# Side chains at the interface of a minibinder and a MarR regulator

The target, a MarR family transcriptional regulator from Paraburkholderia: MPYSLTEMRILRELASNSADTAAALARNLSLDSGYLSRILTGFEQRALISREPSKADARQTLLRLTEGGRAAYAALATAAIGNIESMLARLTKDEQARLVEAMRVVQQLLS

The starting binder, a 65-residue minibinder: MSDDEQRRELKRQLFELFMTSDGRELAKILAAALRAAGFDEGLSDEEVLRAGARVADRIAERIVS

In silico complex, binder last:
């Protein structure tokens, strides 16, 4: 895929409306602001996002996924889920059962 | 829940985990999973954490392949 996991996480944050500023993205994803700025510039150049001035604070820029950005993220998410399916399909039945048990423990620890 | 439903939920859980957690958090989470599954026998805590980080890297690589 032509995108890194970090780039996918950024697009997901925007698609889910979990963040709409560079500062929120940097905070939510623990990213260096300069590095994030370069990624966002690349996304804008590819027409995946747009920038708008905030009504509440004109010094603040809001980030939005474009229609193309939403389509790109949907395709990436579909491909990522397919790659997970392929990875799981290589496991034996016993290995899959062990993984299911391990994930149940993870869910308990994260609850 | 059927076996098919469990597999679909596992896919969703792995996708969500990797989209929402940074690399240090993933290493700790997967180390805990390795311990729970009994893959920590004969390993120090540091060794289990390194194994968790390696598993996380391999899964991430496959997710974006």
């Amino acid at each position: 895929m032509p995108y890194s996991l970090t780039e996918m996480r950024i697009l997901r944050e925007l698609a889910s409306n979990s963040a709409d500023t560079a500062a929120a993205l940097a905070r939510n994803l623990s990213l260096d602001s300069g590095y994030l700025s370069r990624i966002l510039t690349g996304f804008e150049q590819r027409a995946l996002i747009s920038r708008e001035p905030s009504k509440a604070d004109a010094r603040q820029t809001l980030l939005r996924l474009t229609e193309g950005g939403r389509a790109a993220y949907a395709a990436l998410a579909t491909a990522a889920i397919g790659n997970i399916e392929s990875m799981l399909a290589r496991l034996t039945k016993d290995e899959q059962a062990r993984l299911v048990e391990a994930m149940r423990v993870v869910q308990q620890l994260l609850s | 829940m059927s076996d098919d439903e469990q597999r679909r939920e596992l896919k969703r859980q792995l996708f969500e985990l990797f989209m929402t957690s940074d690399g240090r958090e993933l290493a700790k989470i997967l180390a805990a999973a390795l311990r729970a599954a009994g893959f920590d026998e004969g390993l120090s805590d540091e060794e289990v954490l390194r194994a968790g980080a390696r598993v996380a890297d391999r899964i991430a690589e496959r997710i974006v392949s």

The binder's first helix lies along a largely hydrophobic target surface that includes Ile81, Ile84, Leu88 and Met103. Its second helix meets the target's C-terminal end, and its third reaches the target's Asn83, Met87 and N-terminus.

All the complexes are computer models, so every binding outcome is a prediction and none is a measurement. Each mutant is compared with the baseline, the best design up to that point, and replacements are always in the binder.

## The first helix and the binder's tail

The first mutant combines L10F and F18K. Binder Leu10 rests against target Leu88, Leu99 and Met103, while Phe18 has a backbone hydrogen bond to target Arg9. The modelled interaction gets much weaker, and no reliable pose emerges. A ring may be too bulky at position 10, though either replacement could be responsible.

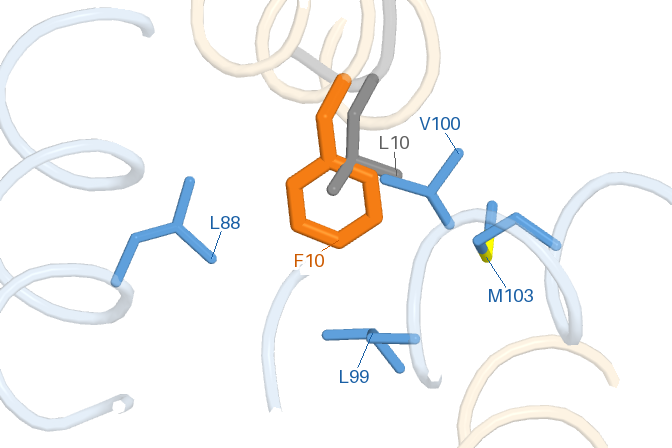
L10F beside target Leu88, Leu99, Val100 and Met103, with the old side chain gray, the new one orange and target residues blue. Throughout, dashed lines are the polar contacts of just the one model drawn; some don't hold up in repeat predictions, and the text doesn't count them.

Next come E16D and M19L. Binder Glu16 forms a salt bridge with target Arg12, and Met19 lies against target Leu5, Met8 and Arg12. The pair is expected to hurt, and the pose becomes uncertain. Both new side chains are shorter, so lost reach is a plausible cause.

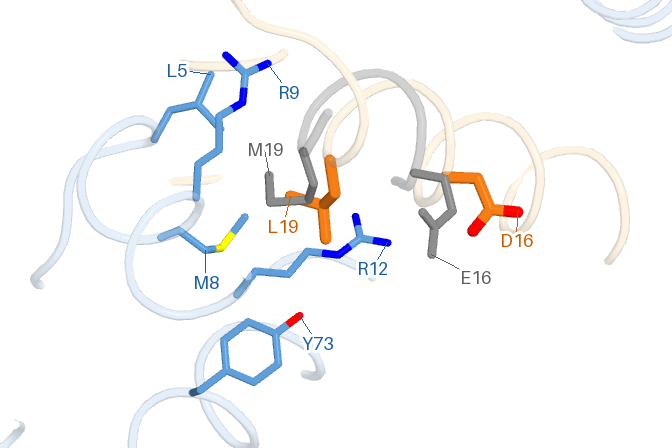
M19L and E16D with target Leu5, Met8, Arg9, Arg12 and Tyr73.

F18Y is tried with R62Q and I63A. Phe18 bonds to target Arg9; binder Arg62 and Ile63 both have backbone hydrogen bonds to target Asn83, with Arg62 touching target Met87 and Ile63 touching Ala80 and Ile84. The modelled interaction weakens sharply, leaving no dependable pose. I suspect the loss of isoleucine's hydrophobic bulk, but it is not isolated.

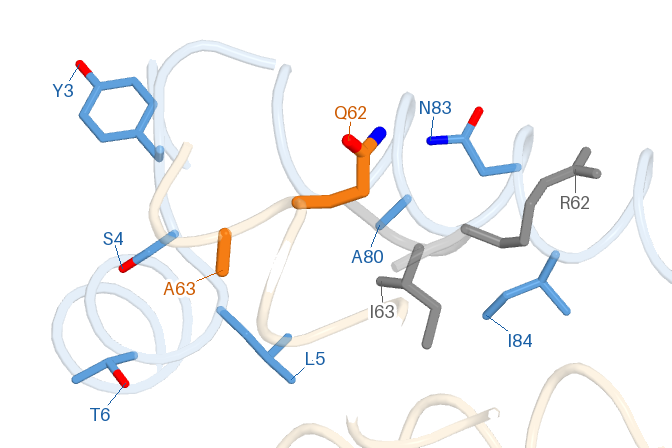
I63A and R62Q laid onto the earlier pose, near target Leu5, Ala80, Asn83 and Ile84.

M19L now accompanies V64T. Met19 covers target Leu5, Met8 and Arg12, while binder Val64 touches target Met1 and Leu5 and bonds to Met1 backbone to backbone. This is expected to hurt badly, and the binder cannot be placed with confidence. Threonine's hydroxyl may sit poorly among nonpolar neighbours, adding to any cost of M19L.

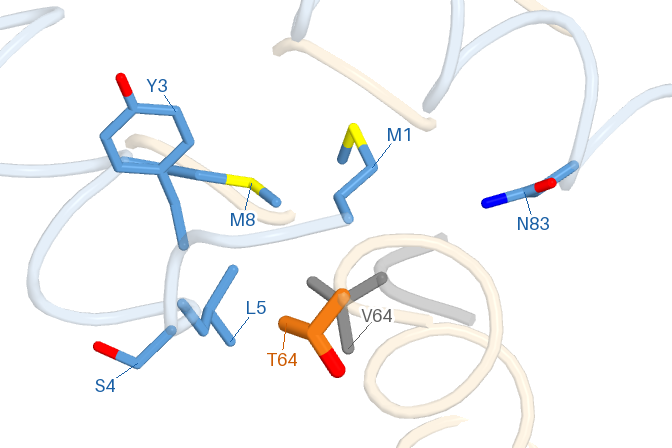
V64T with target Met1, Leu5, Met8 and Asn83.

Another mutant carries K11A, L17V and S65A. Binder Lys11 lies over target Ile81 and Ile84 and forms a salt bridge with Glu85. Leu17 grazes target Met103, and Ser65 has backbone hydrogen bonds to target Met1 and Asn83. The modelled interaction gets much stronger, and all three enter the baseline.

Ala11 still touches target Ile84 and Glu85, binder Arg8 picks up the Glu85 salt bridge, and binder Leu14 gains target Leu88. Val17 remains peripheral, and Ala65 keeps its bond to Met1 but loses Asn83. A small residue at 11 may let the helix seat better, although the credit belongs to the set.

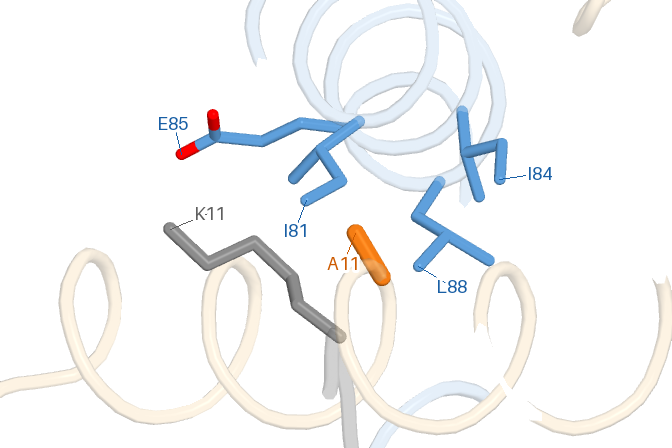
K11A with target Ile81, Ile84, Glu85 and Leu88.

## Contacts from all three helices

L10V comes with A32P and A37G. Leu10 nestles among target Leu88, Leu99, Val100 and Met103; binder Ala32 brushes target Val106, and Ala37 brushes Arg98 and Ala102. The modelled interaction is far weaker, with no convincing pose. Valine may underfill the site, and proline and glycine both tend to destabilize helices.

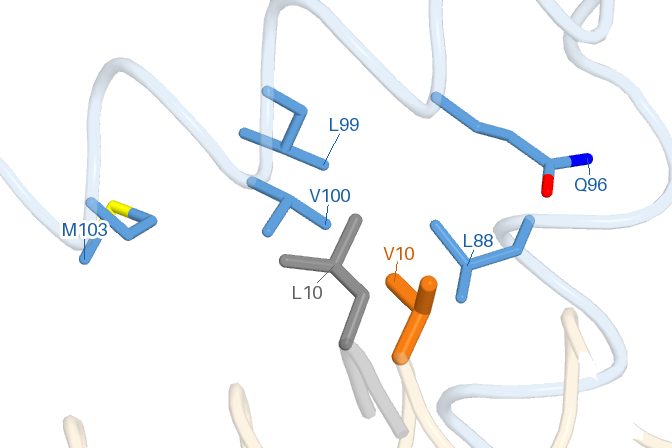
L10V with target Leu88, Leu99, Val100 and Met103.

R62A is made alone, removing an arginine that lies on target Met87 and has a backbone bond to Asn83. It is expected to help, and joins the baseline. Ala62 keeps that bond and now fits against target Asn83, Ile84 and Met87. Binder Phe15 regains target Ile84, and Phe18 settles on target Leu5 and Arg9. The small side chain probably allows a closer approach.

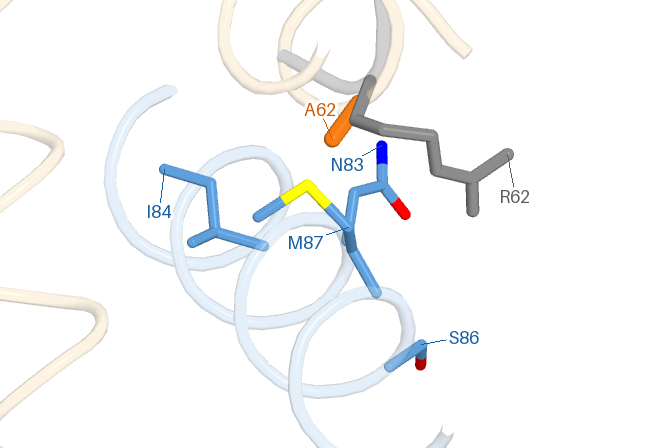
R62A with target Asn83, Ile84, Ser86 and Met87.

F18R replaces that ring on target Leu5 and Arg9. The modelled interaction is essentially unchanged, so the baseline stays. Arg18 loses the ring's contacts and puts positive charge near Arg9, while binder Glu16 forms a salt bridge with target Arg12, perhaps compensating. This tolerance makes L10F the likelier culprit in the first mutant.

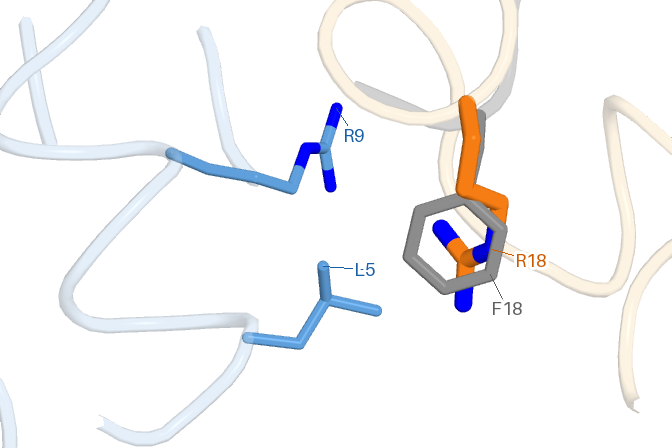
F18R with target Leu5 and Arg9.

A33G and I63R follow. Binder Ala33 touches target Ala102, and Ile63 sits among target Leu5, Met8, Ala80 and Ile84. Together they are expected to hurt greatly. The pose shifts, Gly33 makes only glancing contact, and Arg63 merely skims target Met1 and Ala79. A charged group probably cannot occupy the isoleucine's hydrophobic site, and glycine may also loosen the second helix.

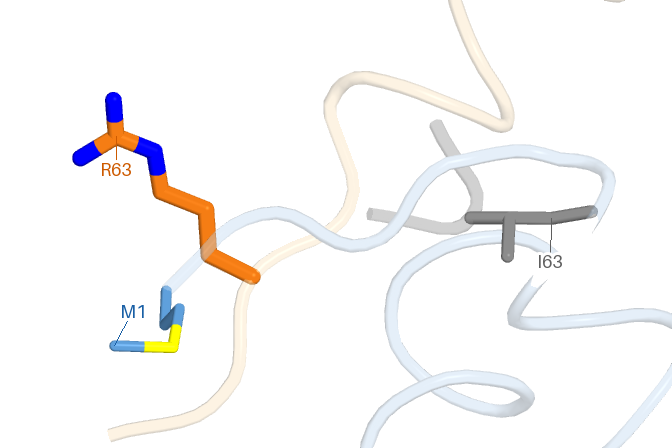
I63R near target Met1, with the old binder laid onto the new pose.

## The face and edges of the first helix

R12F changes the binder's Arg12, which leans on target Ile81. It is expected to make little difference and is not kept. The ring hardly reaches Ile81, suggesting an edge position where extra hydrophobicity has little to bury against.

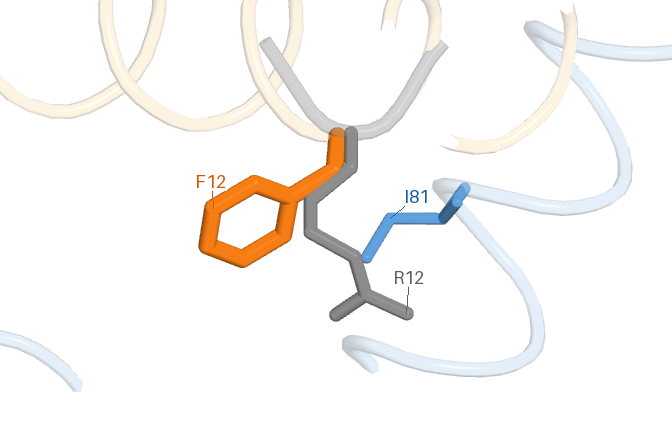
R12F with target Ile81.

Q6P and Q13R replace binder glutamines that touch target Val100 and Gln107, respectively. The modelled interaction gets stronger, and both pass into the baseline. Pro6 makes only light contact, but Arg13 stretches along target Met103, Arg104 and Gln107, hydrogen bonding to Gln107. Binder Glu16 also bonds to Gln107, Glu9 reaches target Val100, and Arg7 gains a backbone bond to target Gln96. Arginine's reach seems useful, though proline near the start of the helix may contribute too.

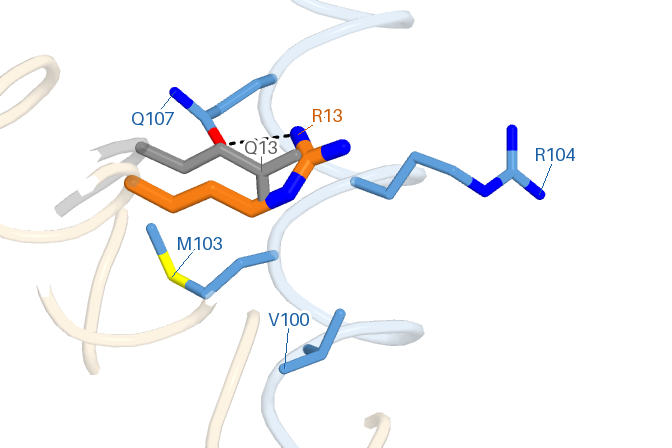
Q13R with target Val100, Met103, Arg104 and Gln107.

R12L, F15D and E41P are tried together. Binder Arg12 touches target Ile81, Phe15 covers target Ala77, Ala80, Ile81 and Ile84, and Glu41 sits in a loop without a consistent partner. The combination is expected to hurt severely and yields no trustworthy pose. The likeliest cause is a carboxylate on the nonpolar patch that the ring covered.

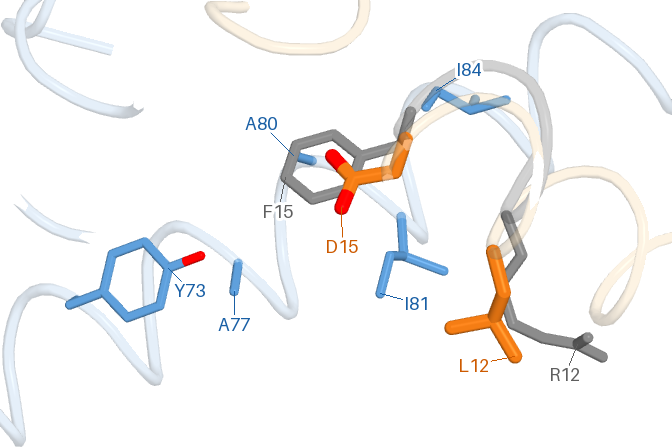
F15D and R12L with target Tyr73, Ala77, Ala80, Ile81 and Ile84.

R12L also appears with A11W and L14D. Binder Arg12 and Ala11 share target Ile81, Ala11 also meets Ile84 and Glu85, and Leu14 lies among target Ile84, Leu88 and Met103. The modelled interaction becomes much weaker and the placement unreliable. Tryptophan could crowd the interface, and aspartate would bury a charge; either might be enough.

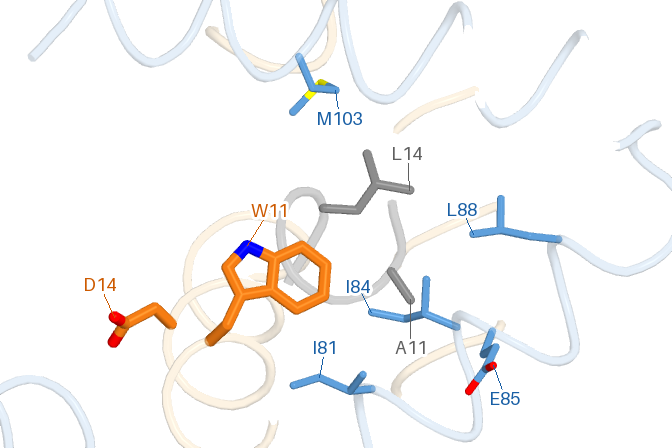
A11W and L14D laid onto the earlier pose, with target Ile81, Ile84, Glu85, Leu88 and Met103.

F18V shrinks the binder side chain that lies on target Leu5 and Arg9. The modelled interaction holds about level, and the baseline keeps phenylalanine. Val18 retains the backbone bond to Arg9, while binder Met19 reaches target Leu5 and Asp22 forms a salt bridge with Arg9. Neighbours can apparently make up for the ring.

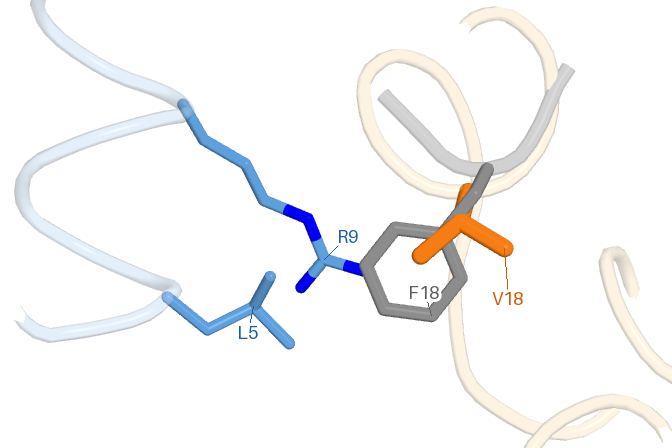
F18V with target Leu5 and Arg9.

M19L is next paired with L30F. Met19 lies along target Met8, Arg9 and Arg12, with a backbone bond to Arg12, and binder Leu30 only just meets target Met103. This mutant is expected to hurt. Phe30 makes fuller contact with Met103, but Leu19 gives up Met8 and the hydrogen bond while picking up target Tyr73. Methionine's flexible chain may fit better, although M19L is never tested alone.

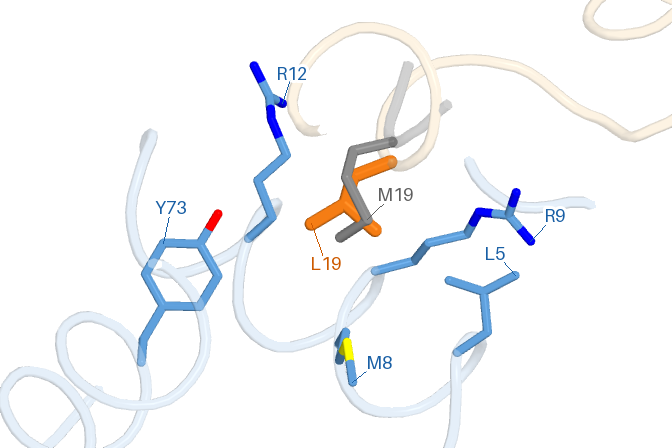
M19L with target Leu5, Met8, Arg9, Arg12 and Tyr73.

R12H, F15R and A60E form the next mutant. Binder Arg12 touches target Ile81, Phe15 spans the patch from target Ala77 to Ile84, and Ala60 grazes target Leu5. The modelled interaction gets far weaker. His12 keeps Ile81 and Glu60 presses on Leu5, while Arg15 hydrogen bonds to target Tyr73 but leaves Ala80 and Ile84. Both mutants with a charge at 15 fare poorly, suggesting that hydrophobic cover matters there.

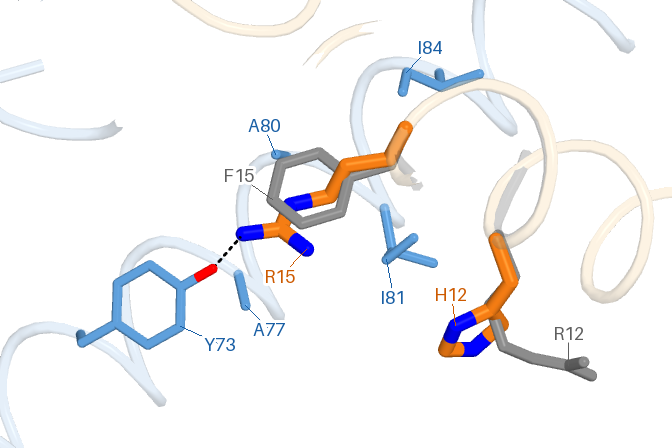
F15R and R12H with target Tyr73, Ala77, Ala80, Ile81 and Ile84.

R7Y is combined with A65Q. Binder Arg7 runs across target Glu85, Leu88, Ala89 and Gln96, with a salt bridge to Glu85, while Ala65 bonds to the backbone of target Met1. The pair is expected to hurt a great deal. Gln65 preserves its bond, but Tyr7 contacts only Gln96, to which it hydrogen bonds. Losing arginine's charge and reach is the more evident explanation.

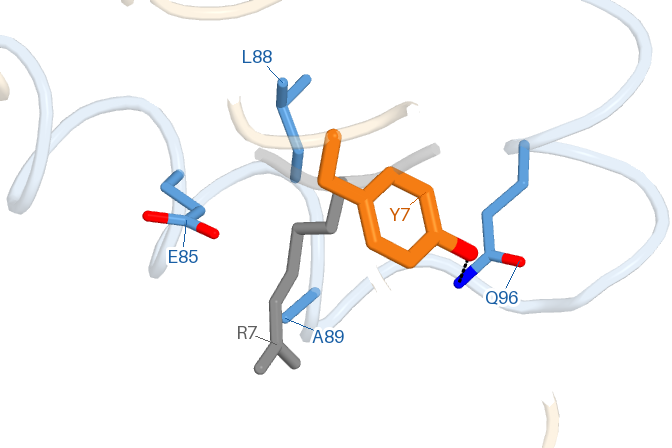
R7Y with target Glu85, Leu88, Ala89 and Gln96.

## The flanking helices

R13A, A36V and A62E alter each binder helix. Arg13 lies along target Met103, Arg104 and Gln107, Ala36 touches target Ala102, and Ala62 fits against target Asn83, Ile84 and Met87. The modelled interaction gets weaker. Val36 adds target Val105 and Glu62 keeps the alanine's contacts, but Ala13 loses the Gln107 hydrogen bond and most of its packing. That points toward position 13, though a charge at 62 may also carry a cost.

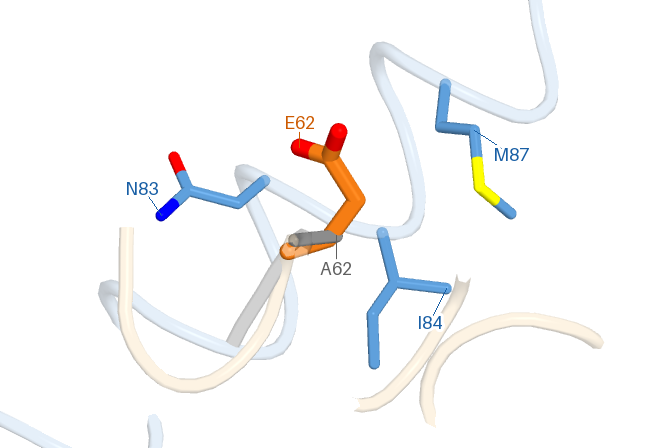
A62E with target Asn83, Ile84 and Met87.

A37M enlarges a binder alanine that touches target Arg98 and Leu99 and has a backbone bond to Arg98. This single replacement is expected to hurt heavily. Met37 keeps those contacts and adds target Ala102, so the local contacts do not explain the result. Farther away, binder Arg7 loses its bond to target Gln96, Glu9 leaves Val100, and Arg13 leaves Met103. The extra bulk may disturb the seating of the first helix.

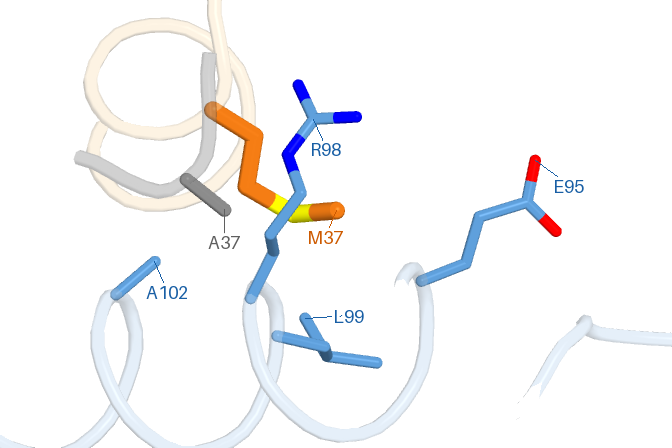
A37M with target Glu95, Arg98, Leu99 and Ala102.

## The whole interface

The best design carries Q6P, K11A, Q13R, L17V, R62A and S65A. Its modelled interaction is much stronger than that of the starting binder, and its interface is predicted with confidence.

The final sequence: MSDDEPRRELARRLFEVFMTSDGRELAKILAAALRAAGFDEGLSDEEVLRAGARVADRIAEAIVA

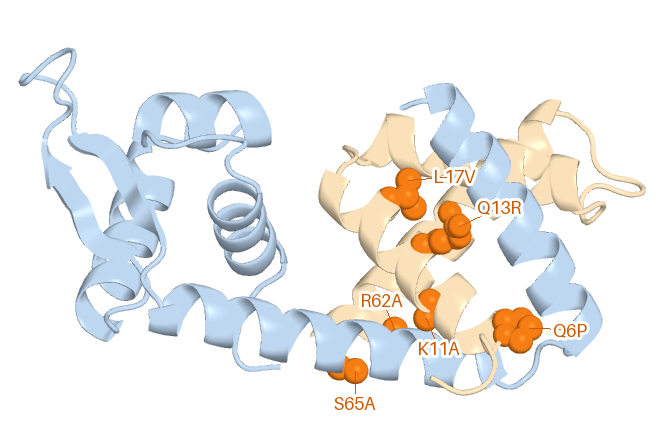
The final complex, with the target pale blue, the binder pale orange and side chains that differ from the start as orange spheres.

The predictions favor a hydrophobic centre, with binder Leu10 and Leu14 around target Leu88 and Met103, Phe15 over target Ala77, Ala80, Ile81 and Ile84, and Ile63 between target Leu5 and Ile84. At the rim they favor long side chains: binder Arg7 pairing with target Glu85, Arg13 reaching target Gln107, and Met19 along target Met8 and Arg12. Most of these preferences are inferred from mutants with several replacements.

Where the helices come close to the target, the models favor alanine, on direct evidence at binder positions 37 and 62 and more tentatively at 11. Binder positions 12 and 18 tolerate the single replacements tried. The predictions argue against charge at 14, 15 or 63, resizing Leu10, adding bulk at 11 or 37, and putting glycine or proline inside the second helix.